A phenylalanine sits in a loop just ahead of the active-site cysteine of glutaredoxin, a small redox protein, here from Pseudomonadota. Its ring and the surface around it form the site for a nanobody binder.

The target sequence: MAKITIYTTMFCPYCIRAKKLLKSKGQEFEEIDIGEHPRERAVMMEKAGGARTVPQIFIGDRHVGGCDDLYALERAGKLDPLLA

The starting nanobody: QVQLQESGGGLVQAGGSLRLSCAASGSISSIIKMDWDRQAPGKQRELVATISREGITKYADSVKGRFTISRDNAKNTVYLQMNSLKPEDTAVYYCNAWLLEPGGHMDPYWGQGTQVTVSS

Predicted starting complex, target first:
């Protein structure tokens, strides 16, 4: 099973939506709140190719992107293979 | 795009009060939440308080009961009322805004910070 990391902040509706999809797939994930932990912002940006926005989602060593990217994988039937 | 202008910092005696302001201009209708962070010399930046567009707040444990975050929508300004100040509250205080953007993400913007110094 691949390790999942999601970078978030409080009051982020897209973060909530992304987490709901992962939970509906029975997935556990590590959540890193960059508002509560501002030092983690630089770590996220380095891993995300310079992107400063949230959410940022990683499945294993793959950078999926944000909420819309995660849902696009699901609509295309490509998310379940990444989670196996 | 937003611009943030912080003000209200300064020198104050322990036990005193200060009110920080963060005035927002630009694409302010996209702002979904505003935060105050701080960074003391030799320390990592930490969250102080956050307020959503709907007025929901959260505070760091170290300031809870002493600081109040609020907003004035008519002035597009967020405030941090700091009461019962302690030397440990000495830091540069940063305002930041989080904008809801098309494409399913939130984009952050920061001010340049305002110095708060609490003397014993």
């Amino acid at each position: 099973m691949a390790k999942i990391t999601i970078y978030t902040t409080m009051f982020c509706p897209y973060c909530i939506r992304a987490k709901k999809l992962l939970k509906s797939k029975g997935q556990e994930f590590e959540e890193i709140d960059i508002g509560e932990h501002p030092r983690e912002r630089a770590v996220m940006m380095e891993k995300a190719g310079g992107a400063r926005t949230v959410p940022q989602i990683f499945i294993g060593d793959r950078h999926v992107g944000g909420c819309d990217d995660l849902y696009a994988l699901e609509r295309a039937g490509k998310l379940d293979p990444l989670l196996a | 795009q937003v611009q943030l202008q912080e003000s209200g910092g300064g020198l104050v005696q322990a036990g005193g009060s200060l009110r920080l302001s963060c005035a927002a201009s630009g694409s302010i209708s996209s702002i979904i939440k505003m935060d105050w962070d701080r960074q003391a010399p030799g320390k990592q930046r930490e969250l102080v308080a956050t307020i959503s567009r709907e007025g929901i707040t959260k505070y760091a444990d170290s300031v809870k009961g002493r600081f109040t975050i609020s907003r004035d929508n008519a002035k597009n300004t967020v405030y941090l009322q700091m009461n019962s100040l302690k030397p440990e509250d000495t830091a540069v205080y940063y305002c930041n805004a989080w904008l809801l953007e098309p494409g399913g993400h939130m984009d952050p913007y920061w001010g340049q910070g305002t110095q708060v110094t609490v003397s014993s």

Every structure and binding outcome here is computed by a predictive model, and none is measured. Residues are numbered sequentially along each chain, without an antibody numbering scheme. Mutations are always in the binder, and each design is built on the current lead, initially the starting nanobody.

## CDR1 and CDR3 together

Binder K33 hydrogen-bonds to target T9, M106 pairs its backbone with target V54, and D107 forms a salt bridge with target R52. What follows from K33->E + M106->P + D107->V?

Predicted affinity decreases sharply, and the binder cannot be placed reliably. Proline lacks a backbone NH, valine cannot form a salt bridge, and glutamate reverses a charge, so any of them could be responsible.

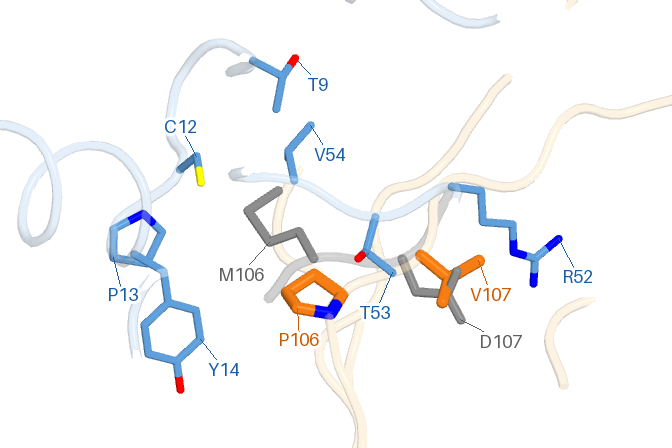
M106->P and D107->V, laid onto the earlier pose near target C12, R52 and V54, with old side chains gray, new ones orange and target residues blue. In every panel, a dashed line is a polar contact in that particular model; only those that persist from model to model count as bonds in the text.

## A charge at 106

Besides its backbone bond, M106 in CDR3 rests against target C12. What does M106->D do alone?

The calculation strongly disfavors it, again finding no dependable pose. A carboxylate probably pays heavily for shedding water in a spot that suits nonpolar methionine.

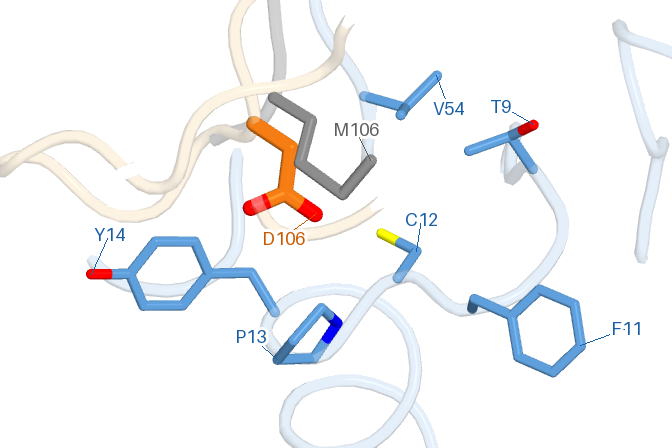
M106->D beside target F11, C12 and V54.

## A ring at 104

G104 in CDR3 makes a backbone hydrogen bond to target D68. How does G104->Y fare?

It is predicted to weaken binding. The tyrosine lies against target Y14 and D68, but the hydrogen bond is gone, and the added packing apparently does not compensate.

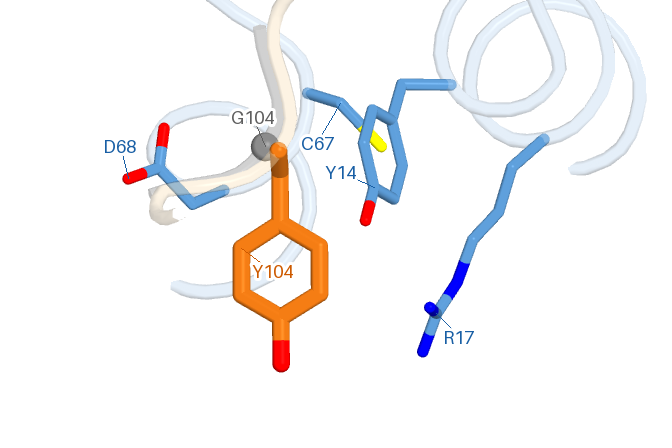
G104->Y near target Y14, C67 and D68.

## Polar side chains in two loops

Binder I32 in CDR1 grazes target F11, while in CDR3 G103 grazes target D68 and H105 leans on target T53. Where does I32->E + G103->N + H105->Q take us?

Predicted affinity increases, and this design becomes the current lead. Q105 stays against T53 and adds a hydrogen bond to it, while E32 and N103 remain peripheral and G104 loses its bond to D68. The glutamine is a plausible cause, though its effect is not isolated.

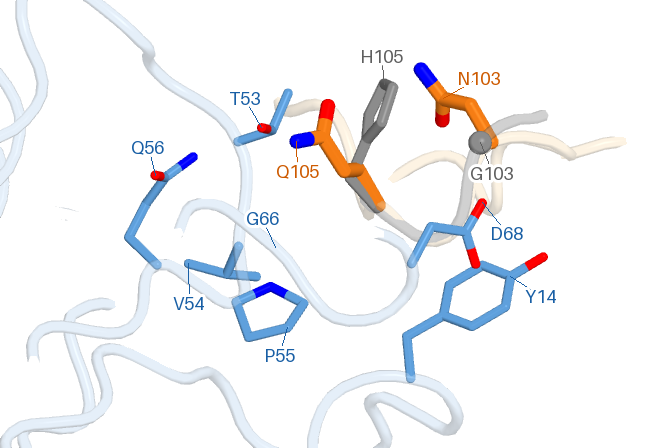
H105->Q and G103->N near target T53, P55 and D68.

## An isomer at 56

I56 in CDR2 sits against target F11. Does moving its branch point with I56->L matter?

Predicted affinity is essentially unchanged, so the current lead keeps isoleucine. Leucine also meets F11, suggesting that this contact needs no exact shape.

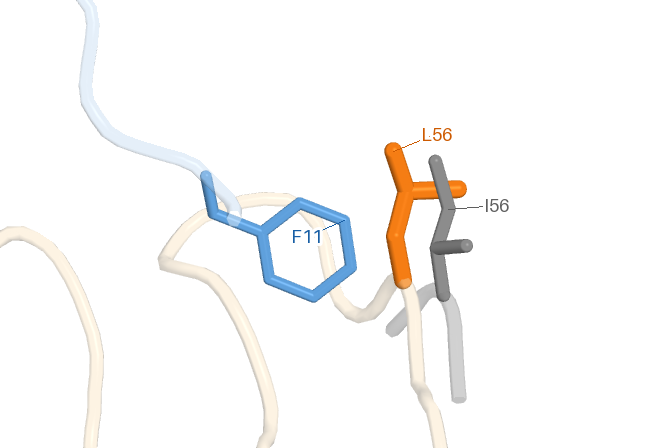
I56->L beside target F11.

## Bulk across CDR2

Binder T50 and K58 touch target M10, and S52 touches target F11. What happens when T50->I + S52->W + K58->F offers these nonpolar residues larger hydrophobic partners?

The design is heavily disfavored by the calculation. With no trustworthy pose there are no contacts to read, although crowding is a reasonable guess.

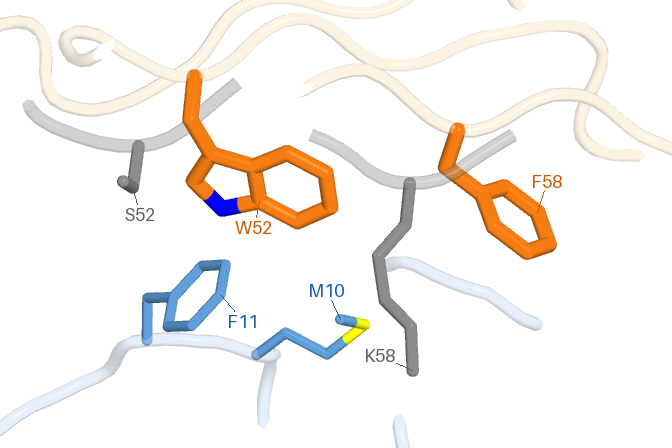
S52->W and K58->F near target M10 and F11.

## Smaller residues along CDR3

Binder L100 covers target P13 and Y14, N103 skims target D68, and M106 engages target C12 and V54. What comes of L100->N + N103->G + M106->G?

Predicted affinity falls steeply. All three new residues make only glancing contact, and the pose shifts, with binder Q105 taking over at C12 and V54 and K33 losing its bond to target T9. The larger side chains may have been holding the loop in register.

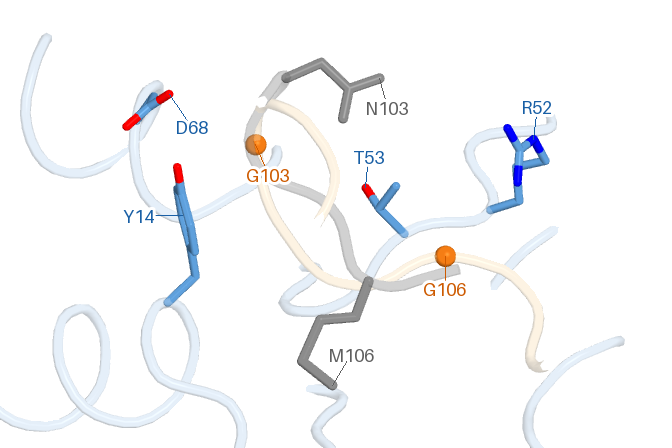
M106->G and N103->G near target Y14, R52, T53 and D68, with the old binder laid onto the new pose.

## A flexible chain at 104

In the current lead, G104 only brushes the target around Y14, C67 and D68. What does G104->M make of that space?

The calculation shows no real preference, and glycine stays. Methionine settles against those same residues, so extra contact alone seems to earn little here.

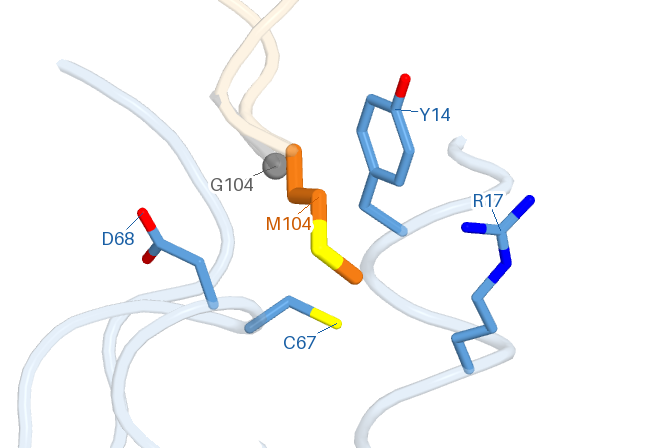
G104->M near target Y14, C67 and D68.

## Three separate patches

Binder I56 contacts target F11, L100 contacts target P13 and Y14, and P108 contacts target R52. How does I56->Q + L100->W + P108->G compare?

It is predicted to weaken binding greatly. Q56 and W100 keep the old partners and the G108 backbone bonds to R52, but binder W98 leaves target T9 and E101 loses a backbone bond to Y14. Added bulk or lost proline rigidity may disturb CDR3; this design cannot separate the causes.

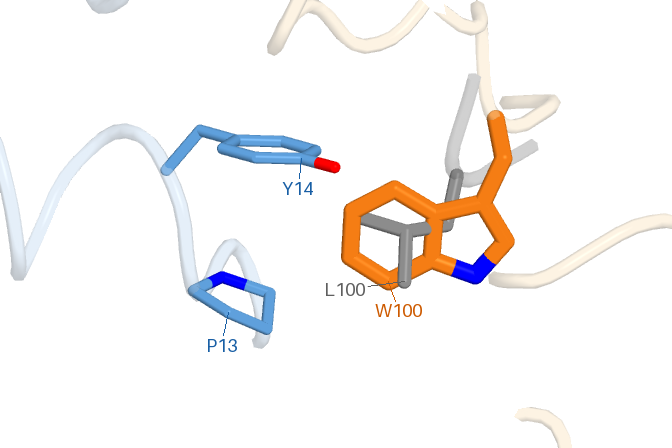
L100->W beside target P13 and Y14.

## Moving charges in CDR3

Binder L100 lies on target P13 and Y14, the E101 backbone bonds to Y14, and N103 is just within reach of target D68. What should we expect from L100->E + E101->K + N103->S?

Predicted affinity decreases. E100 scarcely reaches Y14, K101 lacks the backbone bond, and S103 stays marginal. A looser hold on the target's P13 and Y14 rings is the likely cost.

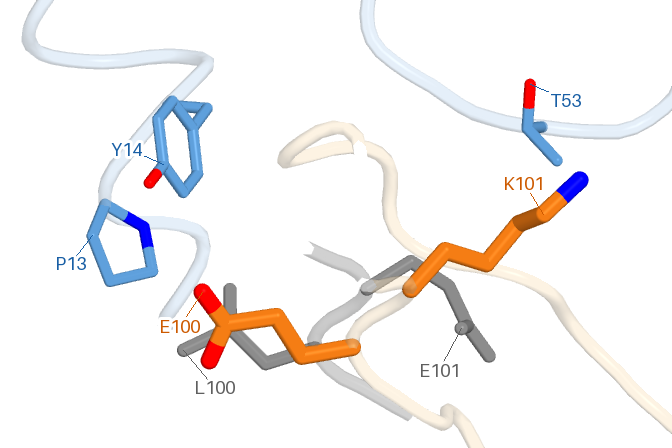
L100->E and E101->K near target P13, Y14 and T53.

## An imidazole at 104

Binder G104 still sits loosely beside target Y14 and D68. After tyrosine and methionine, what about G104->H?

The calculation favors it, making this the current lead. Histidine fits against both residues and hydrogen-bonds to D68, although binder E101 gives up its bond to Y14. Tyrosine and methionine pack here without bonding to D68, which suggests that combining the two interactions is what counts.

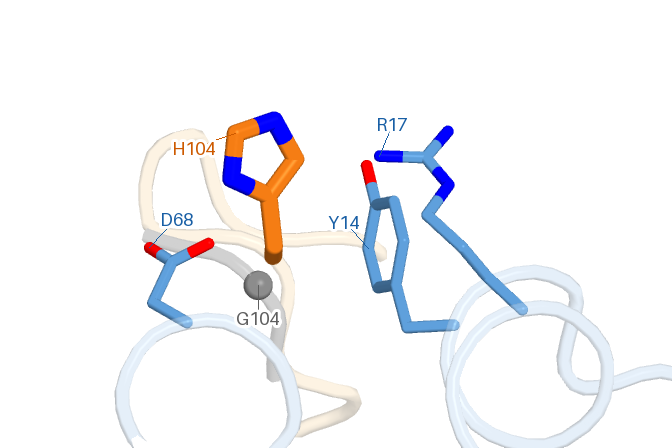
G104->H near target Y14, R17 and D68.

## A hydrophobe at 33

K33 in CDR1 runs along target T9, M10 and F11 and hydrogen-bonds to T9. How does the interface respond to K33->L?

Binding is predicted to weaken markedly. Leucine retains M10 and F11 but loses T9 altogether, so lysine's reach and charged tip probably matter.

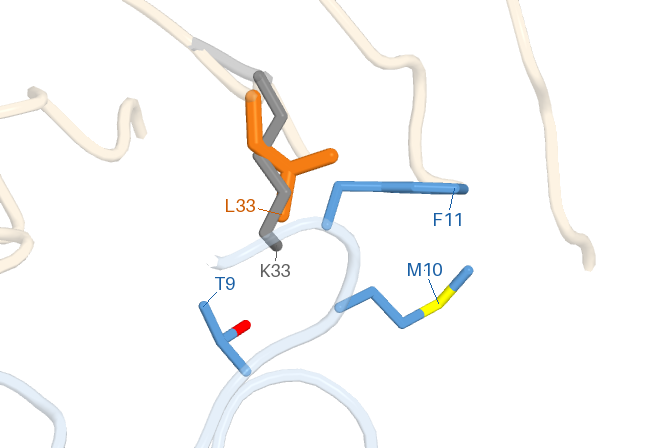
K33->L beside target T9, M10 and F11.

## An amide at 56

Binder I56, against target F11, has so far become glutamine only alongside other mutations. What does I56->Q do by itself?

It is predicted to strengthen binding and joins the current lead. Glutamine keeps the F11 contact, while binder T50 reaches F11, E32 reaches target P13, and Q105 bonds to the backbone of target P55. Framework contacts with target G35, E36 and P38 lapse. The gain may come from this resettling, and it points to the other two mutations as the trouble in the earlier combination.

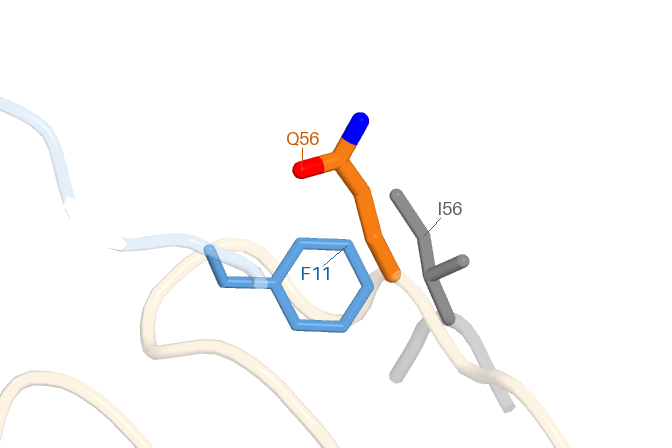
I56->Q beside target F11.

## CDR2 and position 107

Binder T50 and Q56 now both touch target F11, while D107 pairs with target R52. Which way does T50->W + Q56->N + D107->Q go?

This design is disfavored by the calculation. W50 spans target M10 and F11 and hydrogen-bonds to target E36, but the shorter N56 nearly loses F11, and Q107 keeps only target T53. Those losses, including the salt bridge, may outweigh the tryptophan's new contacts.

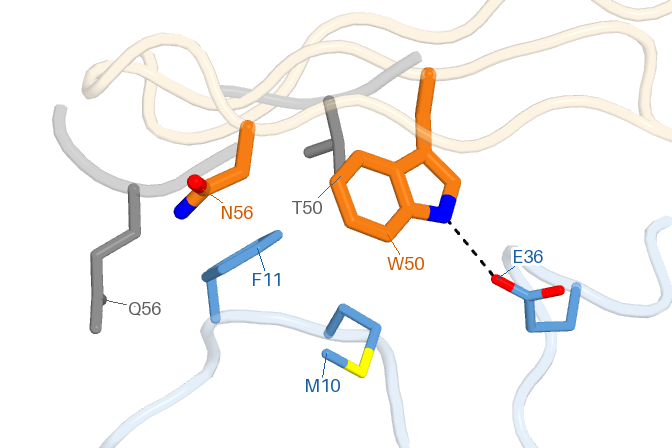
T50->W and Q56->N near target M10, F11 and E36.

## Two acids and an indole

Binder T50 meets target F11, D107 meets target R52 and T53, and Y109 lightly touches R52. What is the effect of T50->D + D107->E + Y109->W?

Predicted affinity drops substantially. Yet E107 keeps the salt bridge, D50 still meets F11, and W109 stays marginal. Elsewhere, binder Q105 loses its bond to target P55 and M106 its packing against target V54. The longer acid may displace CDR3, or a charge beside F11 may be costly.

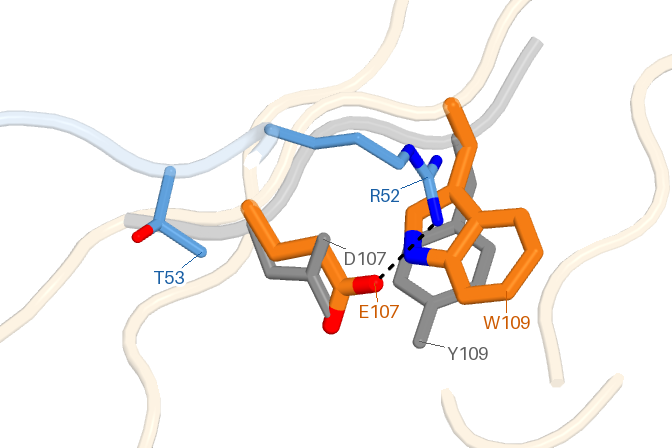
D107->E and Y109->W near target R52 and T53.

## An aromatic at 107

Binder D107 rests on target T53 and pairs with target R52, but arginine can also stack on aromatic rings. How does D107->W turn out?

The calculation disfavors it by a wide margin. Tryptophan contacts both residues, but the salt bridge disappears, as does binder Q105's bond to target P55. Taken with the glutamine and glutamate designs, this suggests a place for a short acid.

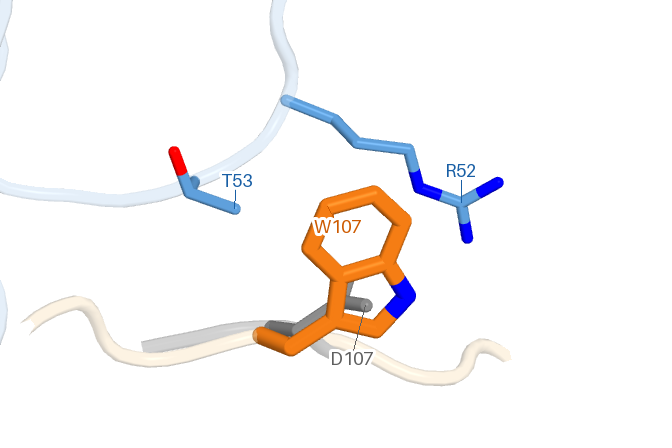
D107->W beside target R52 and T53.

## An acid at 33

Binder K33 bonds to target T9 and lies along target M10 and F11. Aspartate can form hydrogen bonds too, so what does K33->D bring?

It brings a large decrease in predicted affinity. D33 keeps the T9 bond and the F11 contact but loses M10. Since leucine keeps M10 and loses T9, the position seems to need both, and perhaps the positive charge as well.

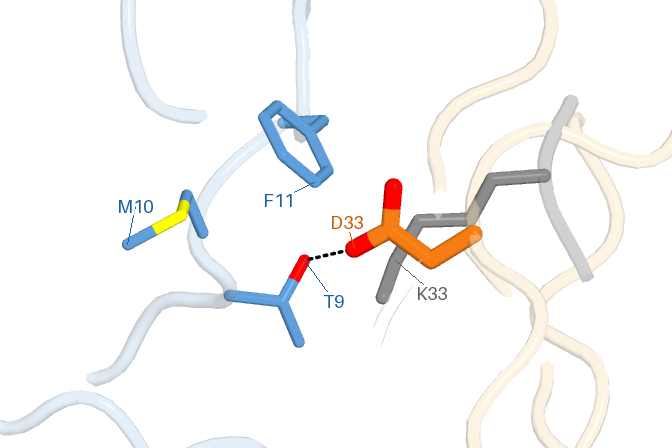
K33->D beside target T9, M10 and F11.

## The proline in late CDR3

Binder P108 nestles against target R52. What happens with P108->N?

Binding is predicted to weaken severely. Asparagine hydrogen-bonds to target R41 and, through its backbone, to R52, but binder Q105 loses its bond to target P55 and M106 no longer presses on target V54. Proline probably shapes the loop in a way new bonds cannot replace, consistent with the earlier design carrying glycine here.

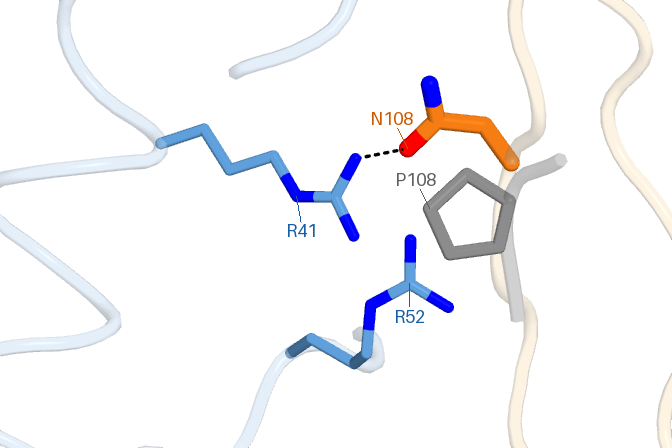
P108->N near target R41 and R52.

## Isoleucine and two glycines

Binder Q56 touches target F11, H104 engages target Y14 and D68, and Q105 bonds to target T53 and P55. Where does Q56->I + H104->G + Q105->G land?

Predicted affinity decreases. I56 still meets F11, but the glycines hardly touch the target and their predecessors' hydrogen bonds vanish. Undoing two favored mutations could explain the result, so the share due to position 105 is uncertain.

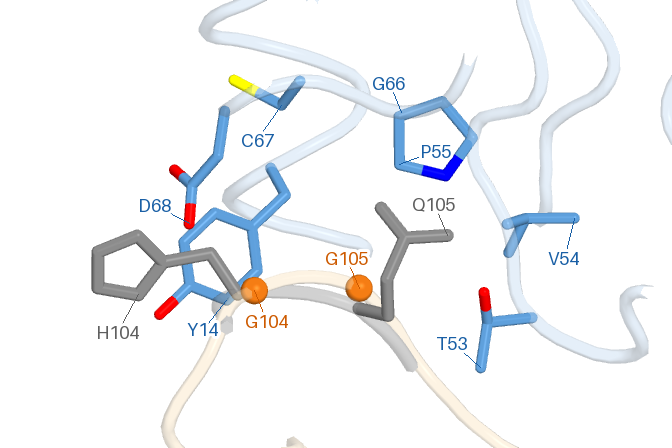
Q105->G and H104->G near target Y14, T53, P55 and D68.

## What this target wants

The best design overall carries I32->E + I56->Q + G103->N + G104->H + H105->Q. The calculation favors it strongly over the start and models its interface with confidence.

Its sequence: QVQLQESGGGLVQAGGSLRLSCAASGSISSIEKMDWDRQAPGKQRELVATISREGQTKYADSVKGRFTISRDNAKNTVYLQMNSLKPEDTAVYYCNAWLLEPNHQMDPYWGQGTQVTVSS

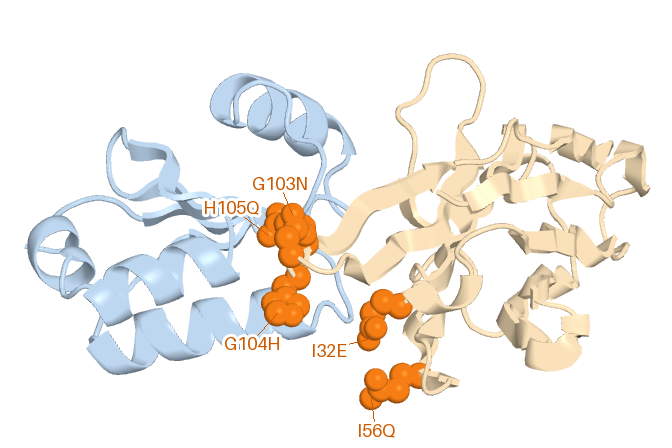
The final complex, with the target pale blue, the binder pale orange and side chains that differ from the start as orange spheres.

Along the target's T9, M10 and F11, the predictions favor lysine at binder position 33, long enough to pack while its tip hydrogen-bonds. Around F11 they favor glutamine at binder 56, with small residues retained at 50 and 52.

In CDR3, the favored design has leucine at 100 against target Y14, histidine at 104 spanning target Y14 and D68, and glutamine at 105 bonding to target T53 and P55. Next come nonpolar methionine at 106 on target C12 and V54, short acidic aspartate at 107 for target R52, and rigid proline at 108. Single mutations support the choices at 104, 106, 107 and 108, whereas 100 and 105 are tested only in combinations.

The predictions argue against an acid at binder 33 or 106, wholesale hydrophobic bulk in CDR2, and stripping CDR3 side chains to glycine. They also give little reward to new contacts that come at the expense of the T9 hydrogen bond, the R52 salt bridge or the fit of CDR3 along the target.